# Mutating a nanobody against a Capsulimonas protein

The target is a copper amine oxidase-like N-terminal domain-containing protein from Capsulimonas.

Target sequence: MSYTLNGQAVALTEEPHEKDGVVYVPLKEVVTALGGTVTWDNETKTAAATIGQWTATFQMAENTADVNGTAVTYSAPSYVDNGELYVPVDFFQQAYGYKLAGSGTDVSLSV

Starting nanobody, numbered sequentially along the chain: EVQLQASGGGFVQPGGSLRLSCAASGSTFDFPIIGWFRQAPGKEREFVSAIRVRVEDGSYYADSVKGRFTISRDNSKNTVYLQMNSLRAEDTATYYCAPVVGPDLTAGYDYWGQGTQVTVSS

The two are predicted to dock like this:
């Protein structure tokens, strides 16, 4: 499996995978590779992912996020697997506007 | 490639109004976020306003235009609008529309069209 940012291959320690027809990526590794930060609030089960001027805040088991005051919908709920939070790859398109391309687990995000 | 075409510029007096249009060339908007940007001669291009075209309440404004400009959309016409009220000389610029892609309320170079000139002069 591979993952590409702006045409450059990025080695992830947590691989993209497909679940129920949806391609998932590790939130923290991808956000970090895009120059952002992730915080987690365990009391409220809420992630906050900031990339540039966009902060997306969402809870597990939902397929919506608040992005700078606006509810944004992505293709499937986030979930935790082996201690890592996974999101559908289209979360990055819907929340931050990235172009999404590729097939199966060979996905890319670009400006 | 999708291109966004800005139109509706012109000459106005200070305090006047204009409405700009941003139409997708022959297709629906495929980008979830569309923005307006402007560039005056000798200055860097700057963000003006953005709208999320697939949700009801996703409008964003630069501080310099908040309260004076309103962004809206008509998805049946694949068109985004910028209503500019209370115009000032410092609003003089070429205005562009483009998808907002990535972190900084900026657009990729591949999406810029010709723009539309707005000139505010007494």
């Amino acid at each position: 499996m591979s993952y590409t940012l702006n045409g450059q291959a990025v080695a992830l320690t947590e691989e993209p995978h497909e679940k129920d027809g949806v391609v998932y990526v590790p939130l923290k590794e991808v956000v970090t590779a895009l120059g952002g930060t992730v915080t987690w609030d365990n009391e409220t089960k809420t992630a906050a992912a900031t990339i540039g001027q966009w902060t997306a805040t969402f809870q597990m088991a939902e397929n919506t996020a608040d992005v700078n005051g606006t509810a944004v919908t992505y293709s499937a709920p986030s979930y935790v697997d082996n201690g890592e939070l996974y999101v559908p790859v289209d979360f990055f398109q819907q929340a931050y506007g990235y172009k999404l391309a590729g097939s199966g687990t060979d996905v890319s995000l670009s400006v | 490639e999708v291109q966004l075409q800005a139109s509706g510029g012109g000459f106005v007096q200070p305090g006047g109004s204009l409405r700009l249009s941003c139409a997708a060339s022959g297709s629906t908007f495929d980008f979830p976020i569309i923005g307006w940007f402007r560039q005056a001669p000798g200055k860097e291009r700057e963000f003006v306003s953005a709208i999320r075209v697939r949700v009801e309440d996703g409008s964003y404004y630069a501080d310099s235009v908040k309260g004076r400009f309103t962004i809206s959309r008509d998805n049946s016409k694949n068109t985004v609008y910028l209503q500019m009220n209370s115009l000032r000389a410092e609003d003089t610029a070429t205005y562009y529309c483009a998808p907002v892609v990535g972190p900084d309320l900026t657009a990729g170079y591949d999406y810029w069209g010709q723009g539309t000139q707005v000139t505010v002069s007494s």

Every structure and effect described here comes from computer prediction rather than measurement.

1. Would mutating the binder's proline 32 to threonine (CDR1), glycine 58 to lysine (CDR2) and proline 103 to serine (CDR3) strengthen its grip? No, the predicted grip is far weaker, with no reliable pose. In the parent, the prolines rest against the target's Gln93 and Ile51. Their rigid rings may help shape the loops, but no mutation is tested alone.

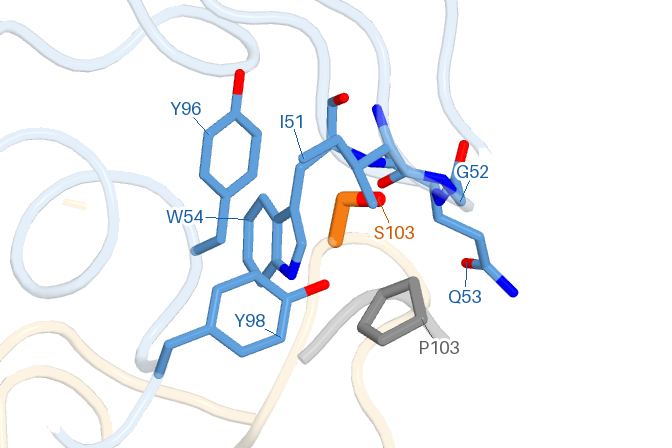
Proline 103 to serine on the parent's pose near target Ile51 and Gln53, with old side chains gray, new ones orange and target residues blue. Here and below, any dashes link polar atoms that lie close in one sampled model; the discussion ignores those that don't recur across predictions.

2. Is there any binding penalty from glutamate 56 to proline in CDR2, with valine 100 to alanine and leucine 105 to phenylalanine in CDR3? Yes, a large predicted one, and the placement becomes uncertain. Of the three original residues, only Leu105 has substantial contacts, with the target's Gln53 and Trp54. Proline could also be straining CDR2.

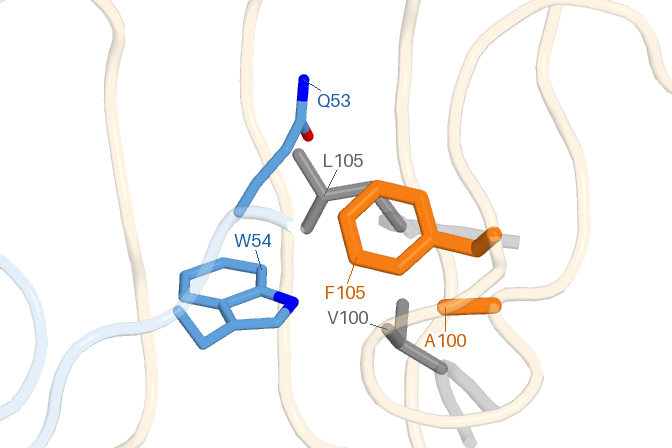
Leucine 105 to phenylalanine and valine 100 to alanine, with target Gln53 and Trp54.

3. How would isoleucine 33 to phenylalanine in CDR1 and glycine 102 to tyrosine change the interaction? They are predicted to weaken it greatly, leaving no dependable pose. The parent's Ile33 lies against the target's Trp54, while Gly102's backbone hydrogen-bonds to target Trp54 and Tyr96. So close an approach may leave little room for rings.

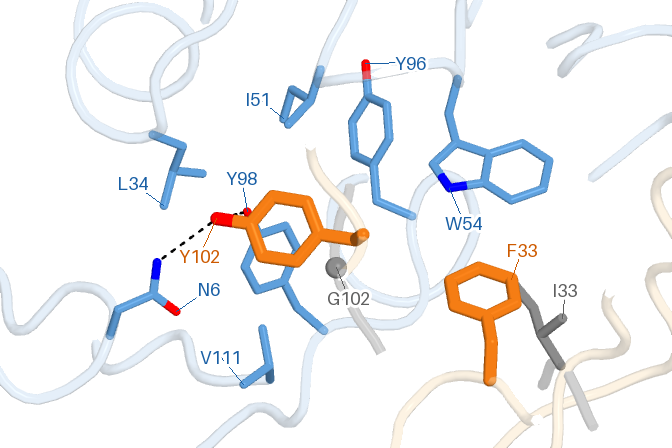
Glycine 102 to tyrosine and isoleucine 33 to phenylalanine, with target Trp54 and Tyr96.

4. Is a candidate with valine 101 to arginine and alanine 107 to serine, both in CDR3, better, worse or the same? About the same in predicted binding. Valine touches the target's Val111, and the longer arginine also reaches Gly97 and Lys99, without evident benefit. Position 107 makes no lasting contact either way. The parent stays.

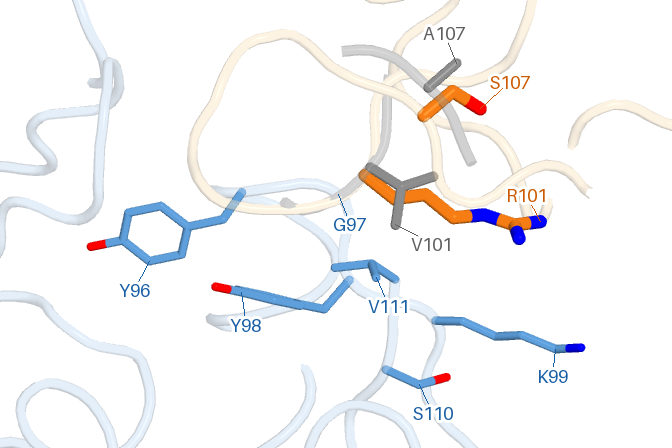
Valine 101 to arginine and alanine 107 to serine, with target Gly97, Lys99 and Val111.

5. Does the nanobody bind better with valine 101 to tryptophan? No, it is predicted to bind worse. Tryptophan keeps the contact with target Val111 and adds Lys99, but the binder's Gly102 loses its backbone hydrogen bond to target Tyr96. The bulky ring may nudge the loop out of position.

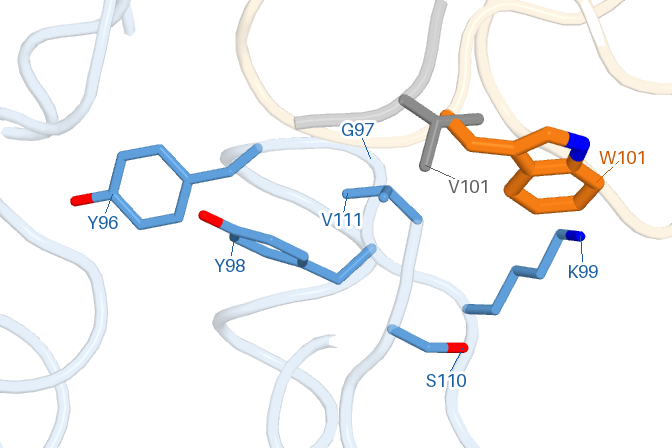
Valine 101 to tryptophan, with target Tyr96, Lys99 and Val111.

6. Would valine 100 to isoleucine tighten the grip? No, the modelled grip weakens. Valine only grazes the target's Gly97, and the candidate has no trustworthy pose to show why one extra carbon matters.

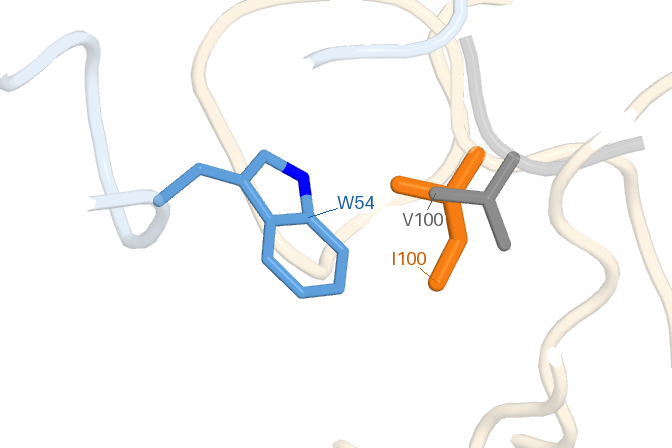
Valine 100 to isoleucine, with target Trp54.

7. Does aspartate 104 to tyrosine, in CDR3, carry a binding penalty? Yes, a heavy one in the prediction. Aspartate just brushes the target's Gly52 and Gln53. Tyrosine trades a small charged group for a large ring, but its placement is too uncertain to explain the loss.

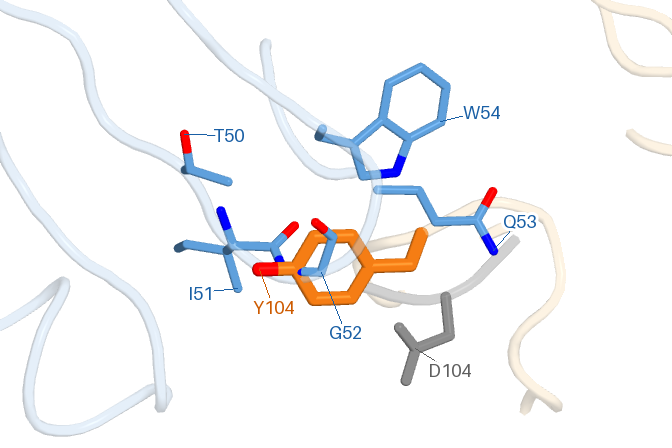
Aspartate 104 to tyrosine on the parent's pose, near target Gly52 and Gln53.

8. What would leucine 105 to phenylalanine do by itself? It likely wouldn't change predicted binding. Both hydrophobic side chains lie against the target's Gln53 and Trp54. This suggests that candidate 2 suffers from its other mutations or from the combination.

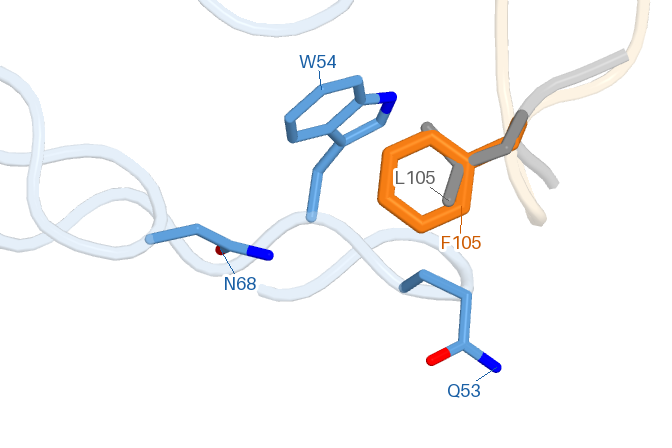
Leucine 105 to phenylalanine, with target Gln53 and Trp54.

9. Is the binder better, worse or the same with glycine 58 to serine, valine 101 to tyrosine and proline 103 to tyrosine? Far worse by prediction, with no settled pose. Two rings now flank Gly102, replacing compact residues that touch the target's Val111 and Ile51. Crowding is plausible, though the mutation at 58 could contribute.

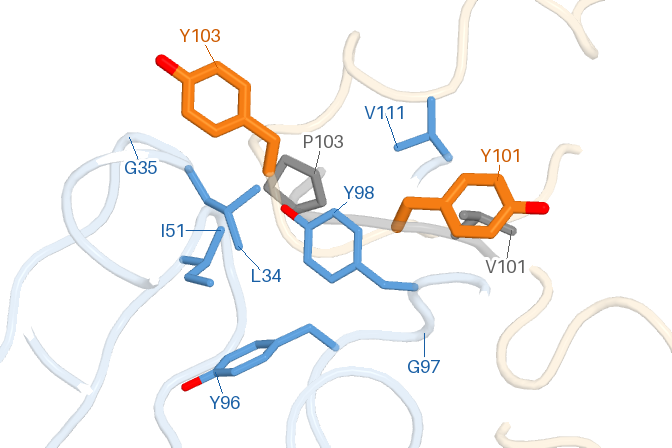
Proline 103 to tyrosine and valine 101 to tyrosine, with target Ile51, Tyr96 and Val111.

10. Is binding better with valine 101 to phenylalanine? No, it is expected to be worse. Like tryptophan, phenylalanine adds target Lys99 to the Val111 contact. A broad, rigid ring seems to suit this spot poorly, even though it touches more of the target.

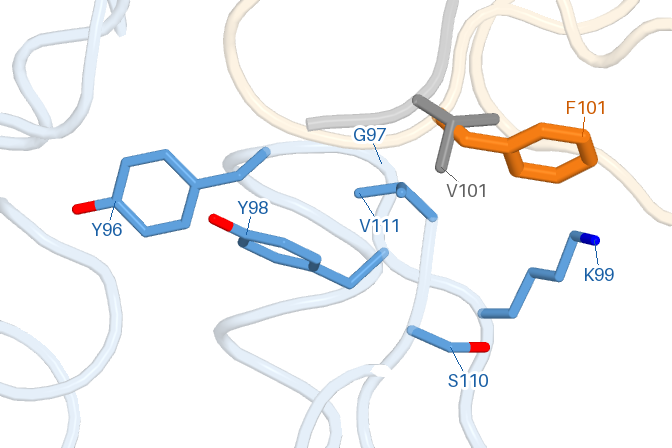
Valine 101 to phenylalanine, with target Lys99 and Val111.

11. Would valine 100 to isoleucine, valine 101 to arginine and proline 103 to glutamine strengthen the grip? Yes, they strengthen predicted binding, and this candidate becomes the parent. Ile100 now meets the target's Trp54, and Arg101 spans target Gly97, Lys99 and Val111, despite sharing the lysine's positive charge. Gln103 retains the contact with target Ile51 but loses proline's backbone bond to Gln53. In CDR1, Pro32 and Ile33 both reach target Gly97, and Ile33 also reaches Tyr96. Removing proline may let CDR3 settle differently, though no mutation earns the credit alone.

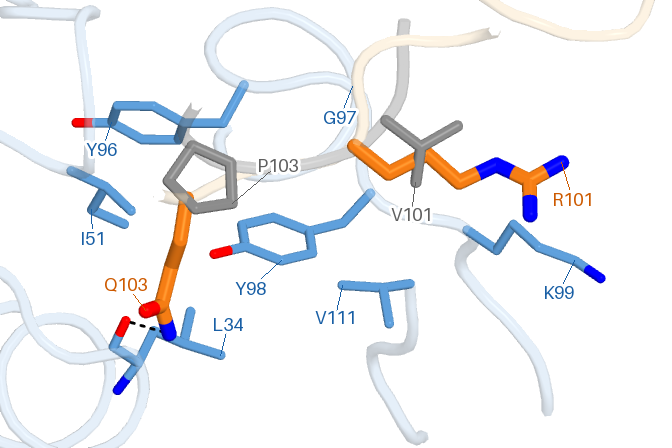
Valine 101 to arginine and proline 103 to glutamine, with target Ile51, Gly97, Lys99 and Val111.

12. Any penalty from arginine 54 to asparagine in CDR2, with arginine 101 to valine and glutamine 103 to proline? Yes, a large computed one. Asn54 gains a hydrogen bond to the target's Gln94, and the two restored residues touch target Tyr98. However, position 101 loses target Lys99, and Ile33 loses target Gly97. As in candidate 6, Ile100 may sit poorly alongside the original valine and proline.

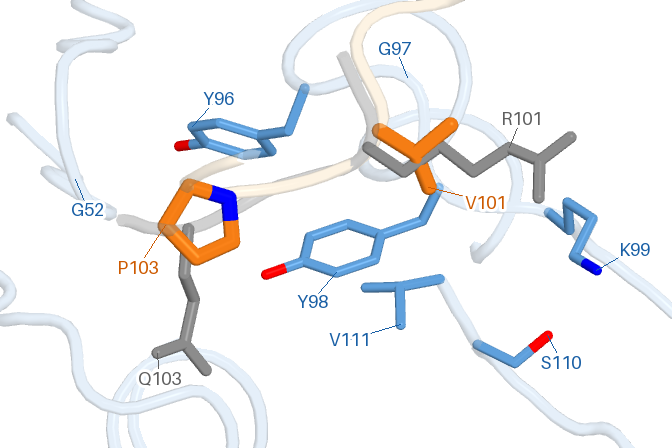
Arginine 101 to valine and glutamine 103 to proline, with target Tyr98, Lys99 and Val111.

13. How would alanine 50 to threonine in CDR2, arginine 101 to lysine and glycine 102 to serine affect the interaction? They would weaken it, according to the model, and the pose changes. Thr50 picks up the target's Trp54, but Lys101 holds none of arginine's contacts. Ser102 lacks glycine's backbone bond to target Tyr96 and only skims another patch, around Leu5 and Leu34.

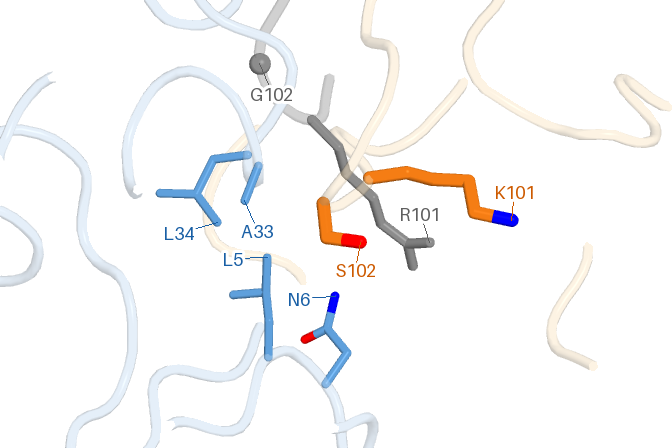
Glycine 102 to serine and arginine 101 to lysine, with the parent laid onto the new pose near target Leu5 and Leu34.

14. Do aspartate 104 to tyrosine and glycine 108 to alanine leave the binder better, worse or the same? Much worse in predicted binding, without a credible pose. Neither CDR3 position touches the target consistently in the parent, so lost contacts offer no explanation. Glycine may allow a bend that alanine resists.

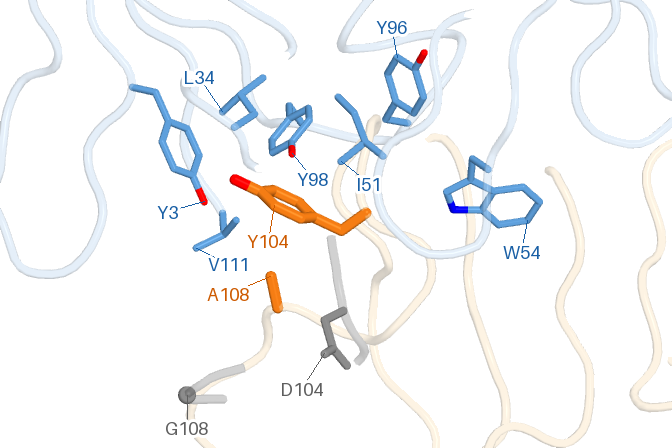
Aspartate 104 to tyrosine and glycine 108 to alanine on the parent's pose, with target Ile51, Trp54 and Tyr96.

15. Does it bind better with valine 55 to isoleucine in CDR2, glycine 102 to arginine and leucine 105 to alanine? No, predicted binding is far worse and the pose unresolved. Val55 is a marginal contact near the target's Thr70. Arginine adds bulk where glycine bonds to target Tyr96, and alanine shortens the side chain resting on target Gln53. Either could be costly.

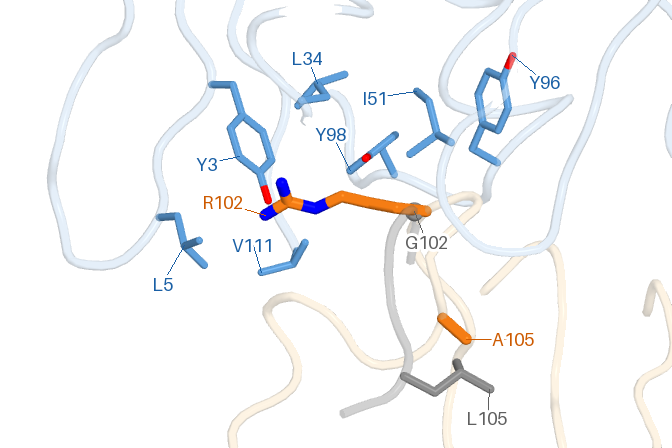
Glycine 102 to arginine and leucine 105 to alanine on the parent's pose, with target Ile51, Tyr96 and Tyr98.

16. Would phenylalanine 31 to tyrosine in CDR1 and aspartate 104 to tyrosine strengthen the hold? Yes, the predicted hold is stronger, and both carry forward. Unlike the aspartate, Tyr104 nestles against the target's Gln53 and hydrogen-bonds to it through its own backbone. Gln103 gains target Gly52 while Pro32 loses Gly97, and position 31 stays clear of the target. Given candidates 7 and 14, Tyr104's value appears to depend on the surrounding sequence.

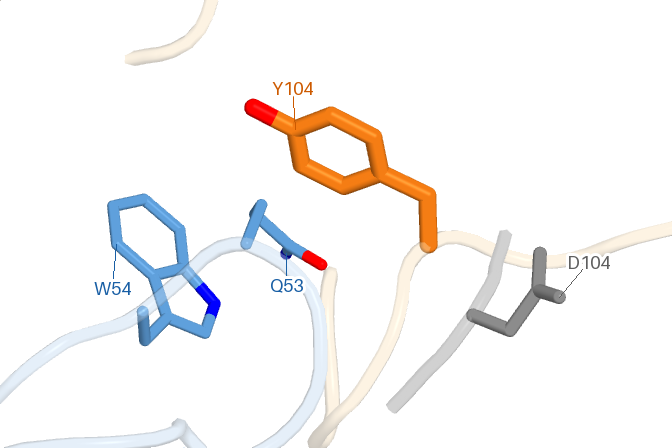
Aspartate 104 to tyrosine, with the parent laid onto the new pose near target Gln53 and Trp54.

17. Is there a binding penalty from aspartate 57 to asparagine in CDR2? None; it is a predicted bonus, and the mutation is kept. It removes a negative charge while preserving size. Both residues only graze the target's Thr70, so the contacts do not explain the gain.

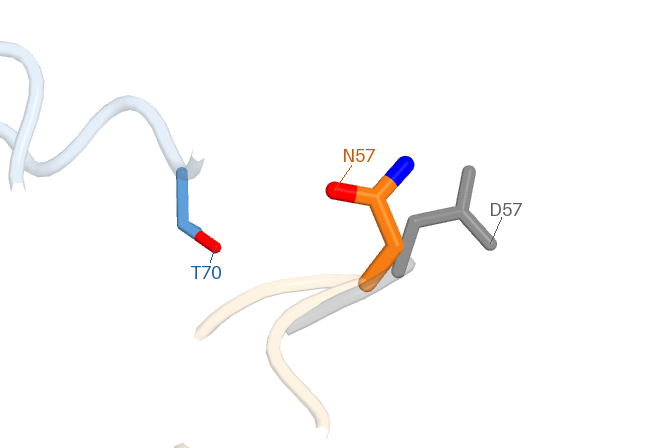
Aspartate 57 to asparagine, with target Thr70.

Candidate 17 is the best overall, with a confidently modelled interface and far better predicted binding than the start. It carries Tyr31, Asn57, Ile100, Arg101, Gln103 and Tyr104.

Final sequence: EVQLQASGGGFVQPGGSLRLSCAASGSTFDYPIIGWFRQAPGKEREFVSAIRVRVENGSYYADSVKGRFTISRDNSKNTVYLQMNSLRAEDTATYYCAPIRGQYLTAGYDYWGQGTQVTVSS

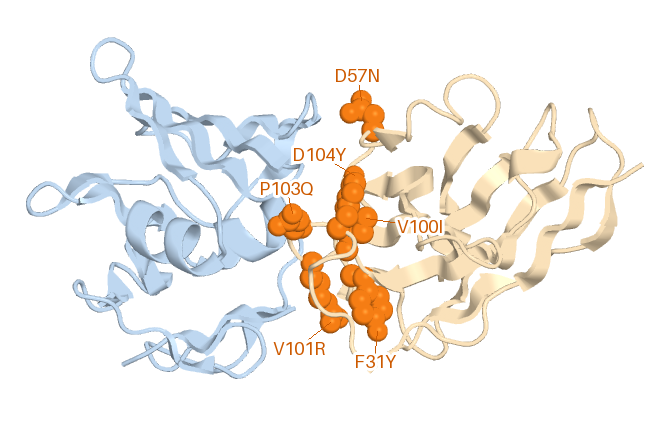
The final complex, with the target pale blue, the binder pale orange and mutated side chains as orange spheres.

For this target, the predictions favor surrounding its Trp54 with hydrophobic side chains, here the binder's Ile33, Ile100 and framework Tyr60. Tyr60 also hydrogen-bonds to target Val67 and Thr70. The binder's long Arg52 lies across target Val67, Thr70 and Val72 and bonds to the backbone of Gln94 and Ala95. Binder Pro32 rests on target Gln93, and Glu1 forms a salt bridge with target Lys99. Neither Arg52, Tyr60 nor Glu1 is tested by mutation.

In CDR3, the predictions favor glycine at 102, whose backbone bonds to target Gln53, Trp54 and Tyr96. They favor a flexible arginine at 101, reaching from target Gly97 to Val111, as a set with Ile100 and Gln103. Tyrosine at 104 fits against target Gln53 in that setting, with Tyr31 present, and neutral asparagine is preferred to aspartate at 57 in CDR2.

They disfavor aromatic rings at 101 and adding Ile100 or Tyr104 alone to the starting sequence. Every candidate that replaces Gly102 also fares worse, though always alongside other mutations.